Tuning a minibinder against a predicted transport protein from Streptomyces

The target is a predicted transport protein from Streptomyces, or possibly one domain of it: MRLRHRSRSSESAEHLKELYADLDELLLSHRDVLKEPQLHYVAYRRIMNVATVRVQPRNRLLVVNLRLDPETVELREGFSRDMRGLGALGIRHGVEVRIGSREDLEQAADLIQRSVEAA

The starting binder, which serves as the first template, is: MVDIEDFFNDDKLKDYVVLRIIKRKDGGFDLMYKSNFPLKYEDLAVEKIKEERSKLPKNASDEELLEMGKKINSFLKKILKKIEKEEKQ

The two are predicted to dock like this:
């Protein structure tokens, strides 16, 4: 049984919802990670935030901020970015990662693991 | 209270940008930035904010912080106007 009707915007959002579900499952697969939706993003935390997730339907992206030292990450243009000095978006001193495809999610998985383990 | 499904609702693309300057007890400051800008404009905004941030010391005075905020805000307002023009037909 499926949804009764689908619009073009509904089909575009479906892909992003599937990516979010996979990202959410990955984050929650770690012990003691709790999900706390906020006004404009979802926080994932242990003692402190290990990830925050913003949905950007206009850009067809999930934007994830991770508690990682940017100097320890091989940053790649278009995928990951140094966010030191702008880290007050739920995570101080972090790395921003853009996820618009399953390939992006697979590439982000290692960074996510590192952020969770460091918490 | 917050329905995560609403994050995926792209019904009217309400353009927004938030910049906050937060003084810390140790005399330093933090910046908070978020927006729903198209990617090219988000990249420009982040670059401008980093540029202006780098001009100030960790312990910048309130006057210096206010001036920085004015410069960034002016730039962000110009971006908003450009986005609004591009969204009109």
């Amino acid at each position: 049984m499926r949804l009764r009707h689908r619009s073009r915007s509904s089909e575009s959002a479906e892909h992003l919802k599937e990516l979010y579900a996979d990202l959410d499952e990955l984050l929650l697969s770690h012990r003691d990670v709790l999900k706390e939706p906020q006004l404009h993003y979802v926080a994932y935390r242990r003692i402190m935030n290990v990830a925050t997730v913003r949905v950007q339907p206009r850009n067809r992206l999930l934007v994830v901020n991770l508690r990682l030292d940017p100097e320890t990450v091989e940053l790649r243009e278009g995928f990951s970015r140094d966010m030191r000095g702008l880290g007050a978006l739920g995570i101080r001193h972090g790395v921003e990662v853009r996820i618009g495809s399953r390939e992006d999610l697979e590439q982000a998985a290692d960074l996510i693991q590192r952020s969770v383990e460091a918490a | 209270m917050v329905d995560i499904e609403d994050f995926f609702n792209d019904d009217k693309l309400k353009d927004y940008v938030v910049l906050r300057i937060i003084k810390r007890k140790d005399g330093g400051f933090d910046l908070m930035y978020k927006s729903n800008f198209p990617l090219k404009y988000e990249d420009l905004a982040v670059e401008k904010i980093k540029e202006e941030r780098s001009k100030l010391p960790k312990n910048a005075s309130d006057e210096e912080l206010l001036e920085m905020g004015k410069k960034i805000n002016s730039f962000l307002k110009k971006i908003l106007k450009k986005i609004e023009k591009e969204e009109k037909q």

Every structure here is computed, and every effect on binding is a prediction drawn from those structures rather than a measurement.

The first mutant carries R24M, replacing a binder strand arginine that lies near the similarly charged target Arg92. True or false: relative to the template, this edit would favor binding? False; predicted binding is unaffected, and the template stays. Met24 finds no lasting partner, and the backbone of binder Ser35 loses its hydrogen bond to target Arg54. Removing the positive charge is apparently not enough.

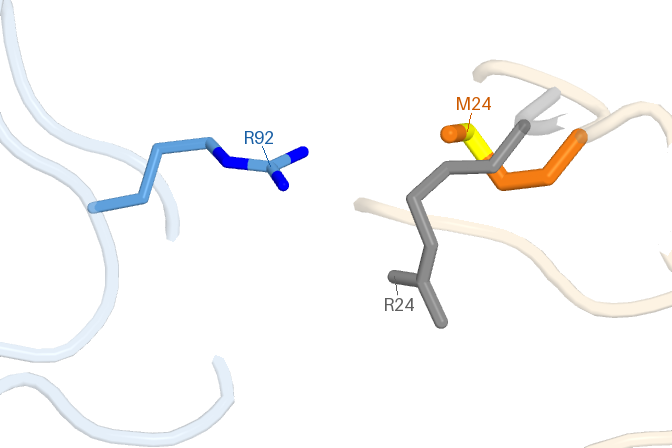
R24M near target Arg92, with the old side chain in gray, the new one in orange and the target in blue. Dashes in these pictures mark polar contacts in a single prediction; a bond that most other predictions lack is treated as absent in the text.

Binder Glu42, in the second helix, forms a salt bridge with target Arg54, hydrogen bonds to Gln56 and sits near the acidic Glu96. Is it true that E42D strengthens binding? It is; predicted binding improves, and this mutant becomes the template. Asp42 remains near target Glu96 but now pairs with Arg81 and Arg98. Aspartate keeps the charge on a side chain one carbon shorter, which probably places it better for these arginines.

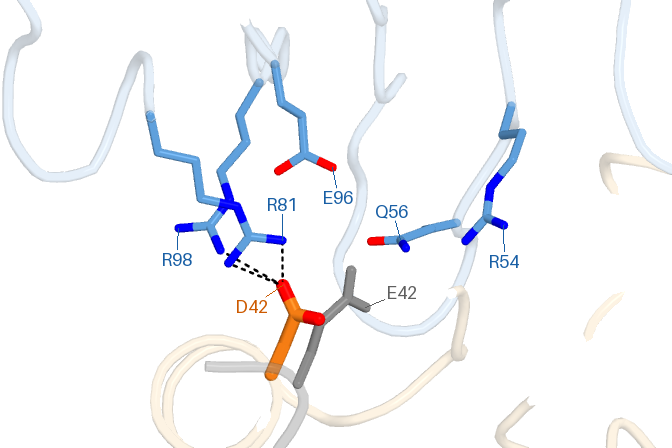
E42D among target Arg54, Gln56, Arg81, Glu96 and Arg98.

Binder Tyr33, on the second strand, only grazes target Leu86 and Gly87. Which way does affinity move with Y33N? Downward, in the prediction, so the edit is dropped. Asn33 brushes target Arg54 and Gly87, and such faint contacts do not explain the loss. The tyrosine may support the binder's own fold, since asparagine is generally less suited to a strand.

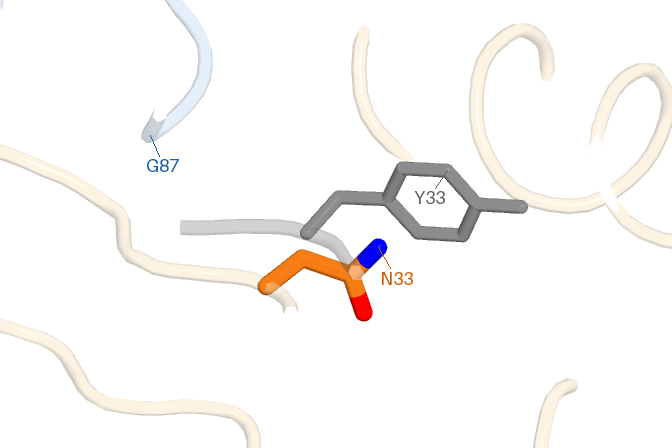
Y33N beside target Gly87.

Binder Phe8, in the first helix, rests against target Leu16, Lys17, Tyr20 and Val55, while binder Leu39, in the second, meets target Asn59 and Leu61. With F8L+L39R, would the binder hold on more firmly? No, it is predicted to hold less firmly, and neither edit is kept. Leu8 reaches only target Leu16 and Val55, whereas Arg39 retains the old partners and bonds through its backbone to target Asn59. Lost aromatic packing is a plausible cause, though the arginine could share the blame.

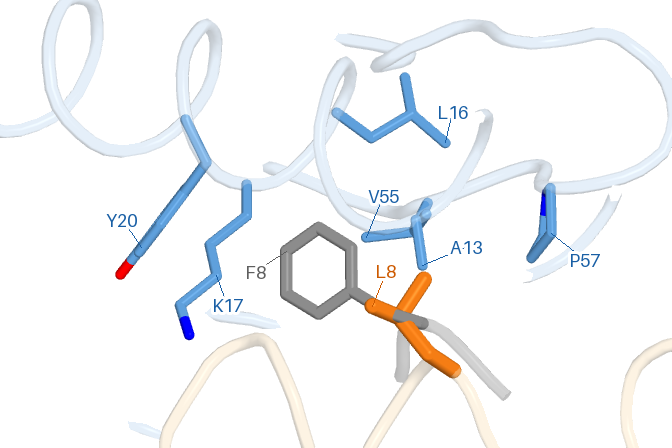
F8L with target Ala13, Leu16, Lys17, Tyr20, Val55 and Pro57.

In the current template, binder Arg24 makes only glancing contact with target Arg92. Would you expect R24F to help the binder engage? Yes, it is predicted to help, and the mutant becomes the template. Phe24 just reaches target Ile91. Binder Asp30 trades its salt bridge to target Arg92 for contact with Gly85 and a hydrogen bond to the Gly90 backbone, and binder Tyr16 settles against target His40. Since methionine also removed the charge without benefit, the ring may work indirectly, by changing how its neighbors meet the target loop.

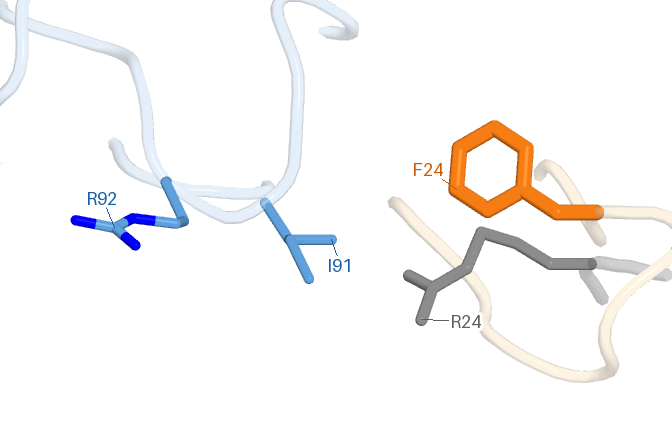
R24F near target Ile91 and Arg92.

Binder Asp30 now lies against target Gly85, Gly90 and Ile91, bonding to the Gly90 backbone. Along the same strand, binder Lys34 leans on target Tyr41 and the similarly charged Arg54. True or false: D30S+K34E would favor binding over the template? False; computed binding is about the same, and both edits are left behind. Ser30 bonds to the backbone of target Gly85, Glu34 hardly reaches target Tyr41 or Arg54, and binder Leu31 loses its backbone bond to target Ala88. Reversing the charge yields no salt bridge, and lost contact may offset any relief from repulsion.

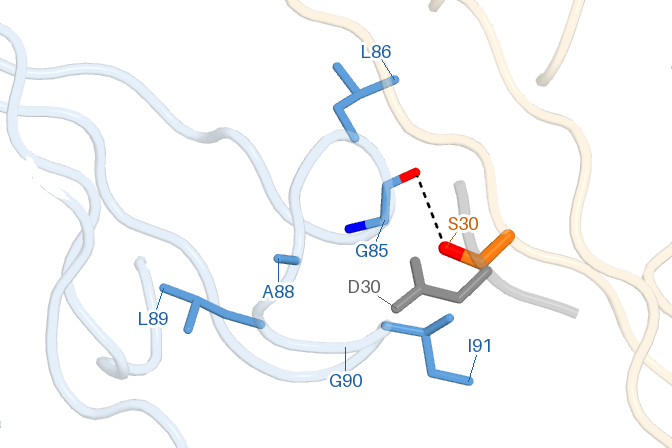
D30S beside the target loop from Gly85 to Ile91.

Binder Phe37 sits in a loop and hydrogen bonds through its backbone to target Asn59. True or false: F37T strengthens binding? False; predicted binding weakens, so the phenylalanine stays. Thr37 keeps the bond, but binder Tyr16 leaves target His40, and binder Asp30 gives up its bond to target Gly90 and its contact with Ile91, returning to Arg92. These distant shifts suggest that the ring helps maintain the binder's shape or seating.

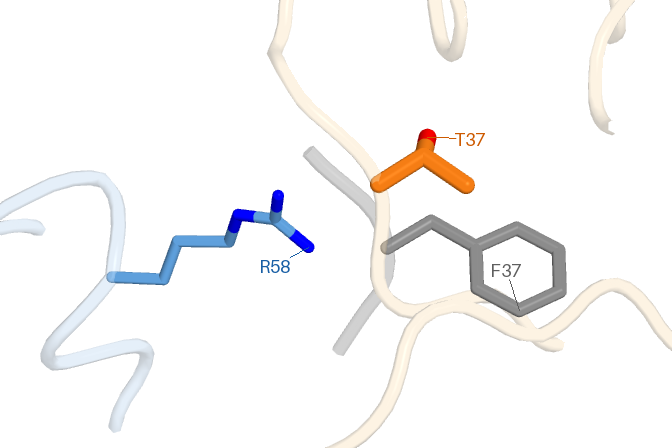
F37T next to target Arg58.

Binder Lys58, in another loop, skims target Ile91. In which direction does K58R move the affinity? Neither; the modelled affinity stays put, as does the template. Arg58 lies more fully against target Ile91, and binder Asp10 gains contact with the target's own Arg58, but these additions seem to be worth little.

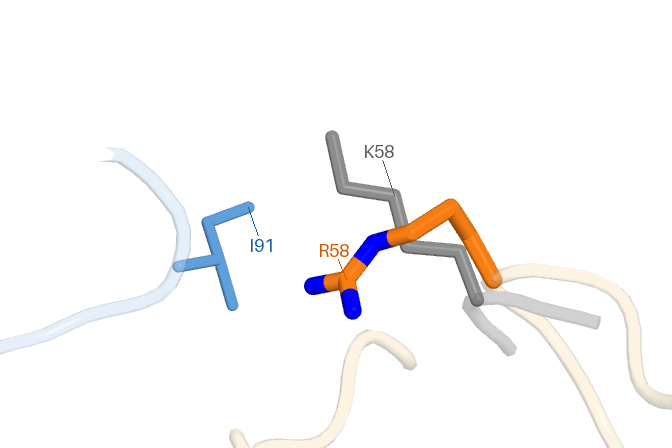
K58R alongside target Ile91.

Binder Lys34 still presses against target Tyr41 and Arg54, with its positive charge close to the arginine's. Would K34M give a firmer hold? Yes, the predicted hold is firmer, and this mutant is the new template. Met34 keeps the same partners. The likely advantage is that methionine offers a long, flexible side chain without the repulsion, preserving the packing that faded in the glutamate mutant.

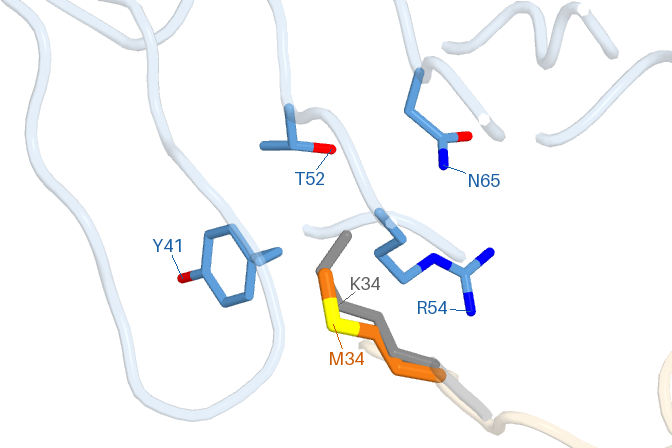
K34M with target Tyr41, Thr52, Arg54 and Asn65.

Binder Phe8 covers target Leu16, Lys17, Tyr20 and Val55. Should F8W help the binder engage? No, modelled engagement seems unaffected, and the edit is not kept. Trp8 holds those contacts and adds target Ala13, while binder Ile4 slips off target Val42. The patch appears to accept a larger ring, although phenylalanine may already cover it well enough.

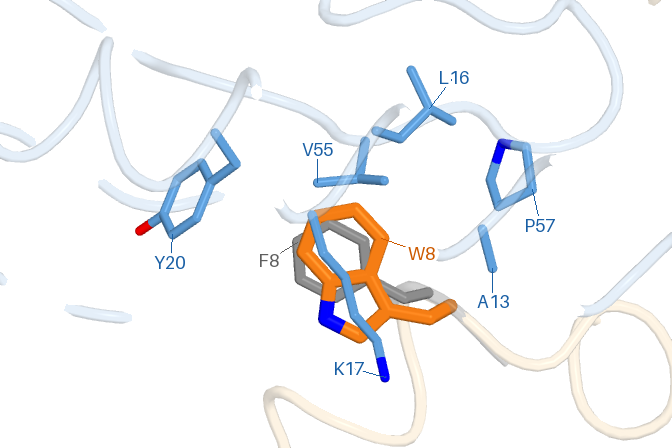
F8W with target Ala13, Leu16, Lys17, Tyr20, Val55 and Pro57.

Binder Phe29, on the second strand, has only a faint contact with target Ile91. True or false: F29Y would favor binding relative to the template? False; no real change is predicted, and the template stands. Tyr29 touches the same residue just as lightly, so its hydroxyl probably has nothing to offer the interface.

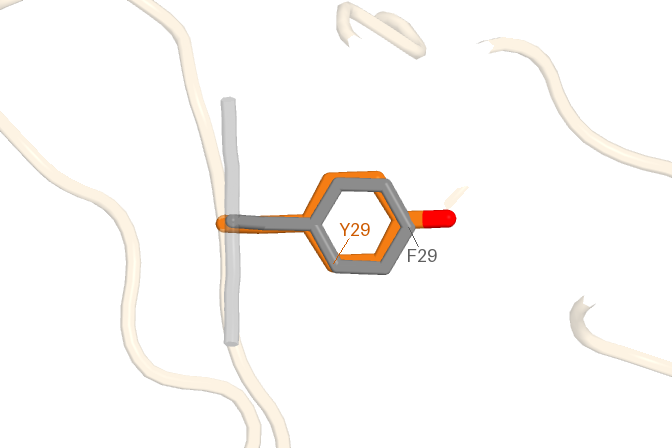
F29Y, with no target residue close enough to be drawn.

Binder Met32, on the same strand, nestles against target Tyr41 and Ala88. Does M32S strengthen binding? No; predicted binding is essentially unchanged, and methionine is retained. Ser32 merely brushes target Leu86, Ala88 and Leu89. That the packing can go at no clear cost suggests this side chain contributes less than its contacts imply.

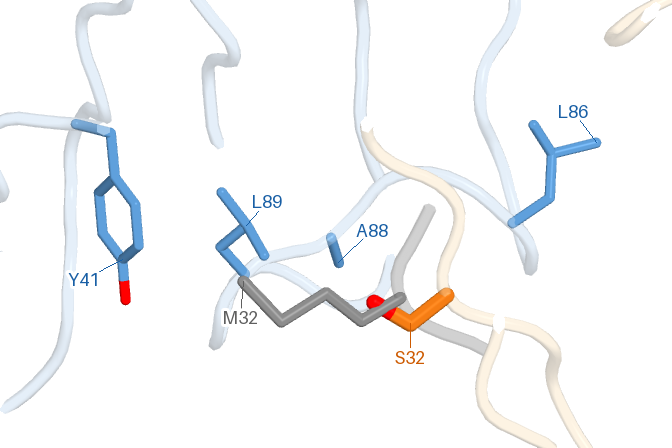
M32S among target Tyr41, Leu86, Ala88 and Leu89.

Binder Phe7, in the first helix, contacts target Leu39, His40, Tyr41, Val42 and Val55, and binder Tyr16 reaches target His40 from a loop. Where does affinity go with F7W+Y16A? Upward, according to the prediction, and both edits enter the template. Trp7 keeps the old partners except target Leu39, while Ala16 has no persistent contact. Binder Val18 now meets target His40, binder Asp10 forms a salt bridge with target Arg58, and binder Ile4 leaves target Pro37 and Val42. Enlarging one ring while removing another may let this region settle better, but neither edit can be credited alone.

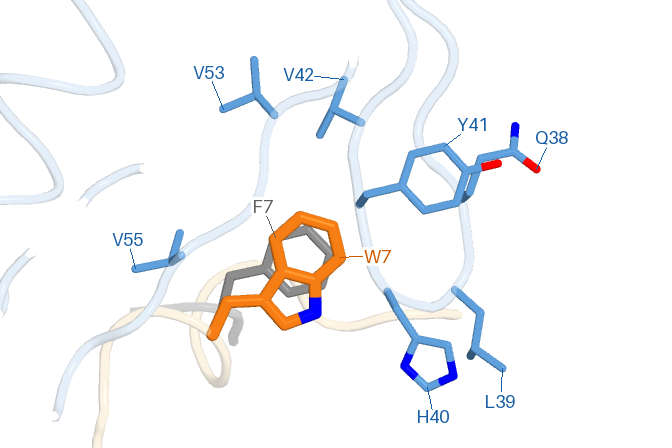
F7W with target Gln38 through Val42, Val53 and Val55.

Binder Asn9, in a loop, lightly touches target Pro57. Would the binder grip more firmly with N9D? No, its computed grip is about as firm as before, and the template is unchanged. Asp9 still only grazes that proline. New contacts appear elsewhere, including hydrogen bonds from binder Asp10 and Lys14 to target Arg58, but they seem to add little.

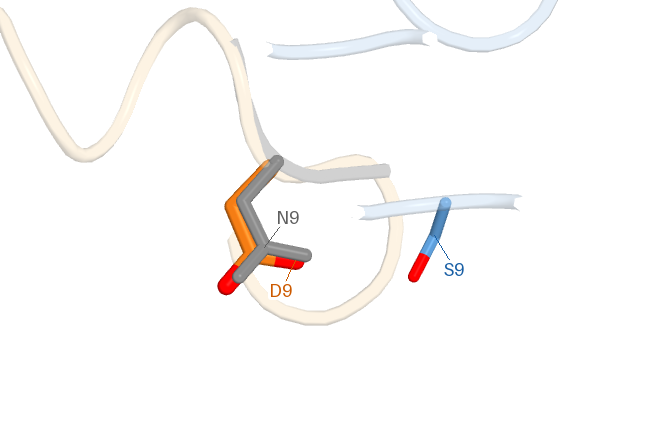
N9D near target Ser9.

Binder Leu39 rests on target Asn59 and Leu61 and bonds to Asn59 through its backbone. Would you expect L39I to help? No, predicted engagement is much the same, so leucine stays. Ile39 reproduces these contacts, presumably because an equally sized nonpolar side chain serves just as well.

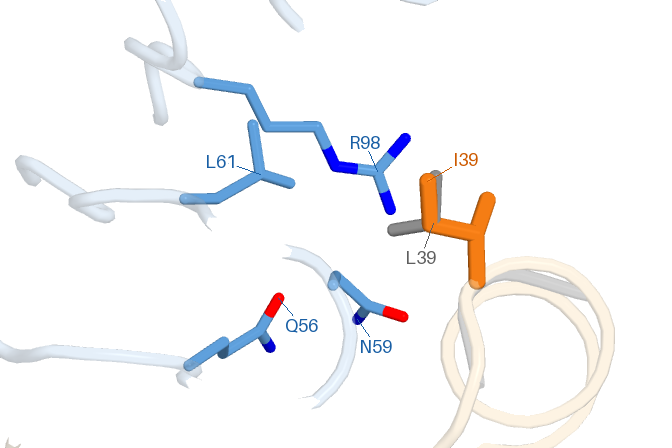
L39I with target Gln56, Asn59, Leu61 and Arg98.

Binder Asp11 is a loop residue with no stable partner on the target. True or false: compared with the template, D11T would favor binding? False; modelled binding is unaffected, and the edit is set aside. Thr11 finds no partner either. Binder Trp7 and Asn36 gain contacts while binder Phe8 and Asp10 lose some, and these shifts may roughly cancel.

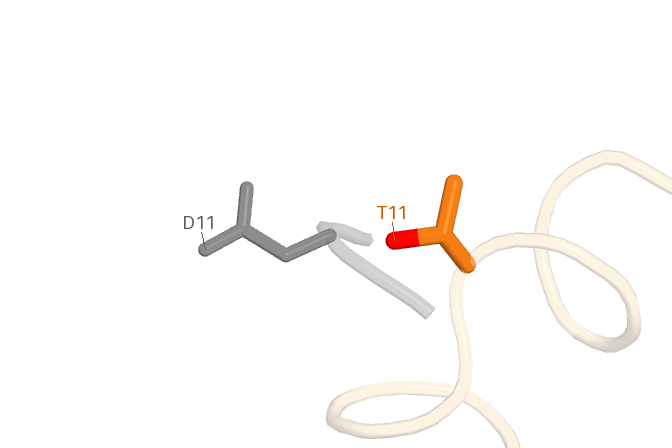
D11T, with the old binder laid onto the new pose and no target residue close enough to be drawn.

Binder Leu31, on the second strand, lies against target Leu86 and makes backbone-to-backbone hydrogen bonds with Gly85 and Ala88. True or false: L31Y strengthens binding? False; predicted binding hardly changes, and the edit is not adopted. Tyr31 keeps only the bond to target Gly85, and binder Trp7, Phe8 and Asp10 also shed contacts. New contacts from binder Met1 and Val2 around target Pro37 and Gln38 may compensate.

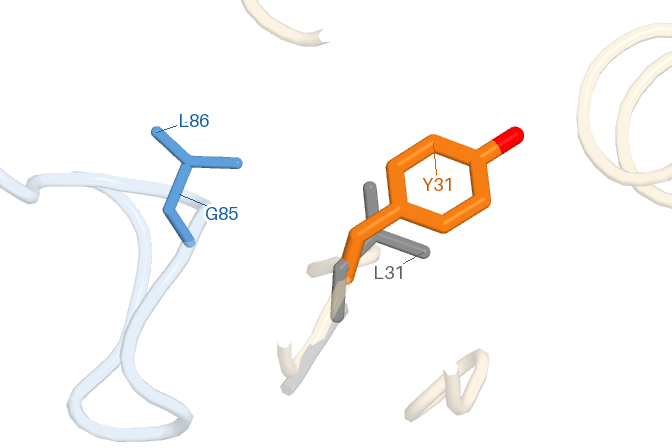
L31Y beside target Gly85 and Leu86.

The best design overall carries F7W+Y16A+R24F+K34M+E42D. It is predicted to bind far better than the starting binder, and its interface is modelled with confidence.

Its sequence is: MVDIEDWFNDDKLKDAVVLRIIKFKDGGFDLMYMSNFPLKYDDLAVEKIKEERSKLPKNASDEELLEMGKKINSFLKKILKKIEKEEKQ

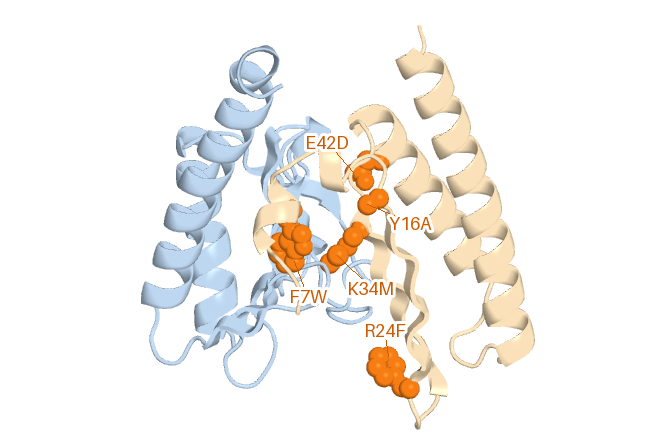
The final complex, with the target in pale blue, the binder in pale orange and side chains that differ from the start as orange spheres.

Against this target, the predictions favor aromatic side chains at binder positions 7 and 8. Tryptophan at 7, tested only together with alanine at 16, covers target His40, Tyr41, Val42 and Val55, while either phenylalanine or tryptophan at 8 suits the patch around target Leu16 and Tyr20. They also favor acidic residues facing the target's arginines: binder Asp42 and Asp43 toward target Arg81 and Arg98, with aspartate preferred to glutamate at 42, and binder Asp10, Asp15 and Glu87 toward target Arg58. Beside target Tyr41 and Arg54, however, the best residue tried at binder position 34 is the uncharged methionine.

In the favored model, binder residues 30 to 33 lie along the target loop from Gly85 to Gly90 and hydrogen bond to its backbone. Phenylalanine is preferred at binder position 24, and either leucine or isoleucine serves at 39. The predictions argue against trading binder Tyr33 or Phe37 for the small polar residues tried, even though those rings make little direct contact, and against F8L+L39R. The edits tried at binder positions 9, 11, 29, 31, 32 and 58 are tolerated, but none brings a predicted gain.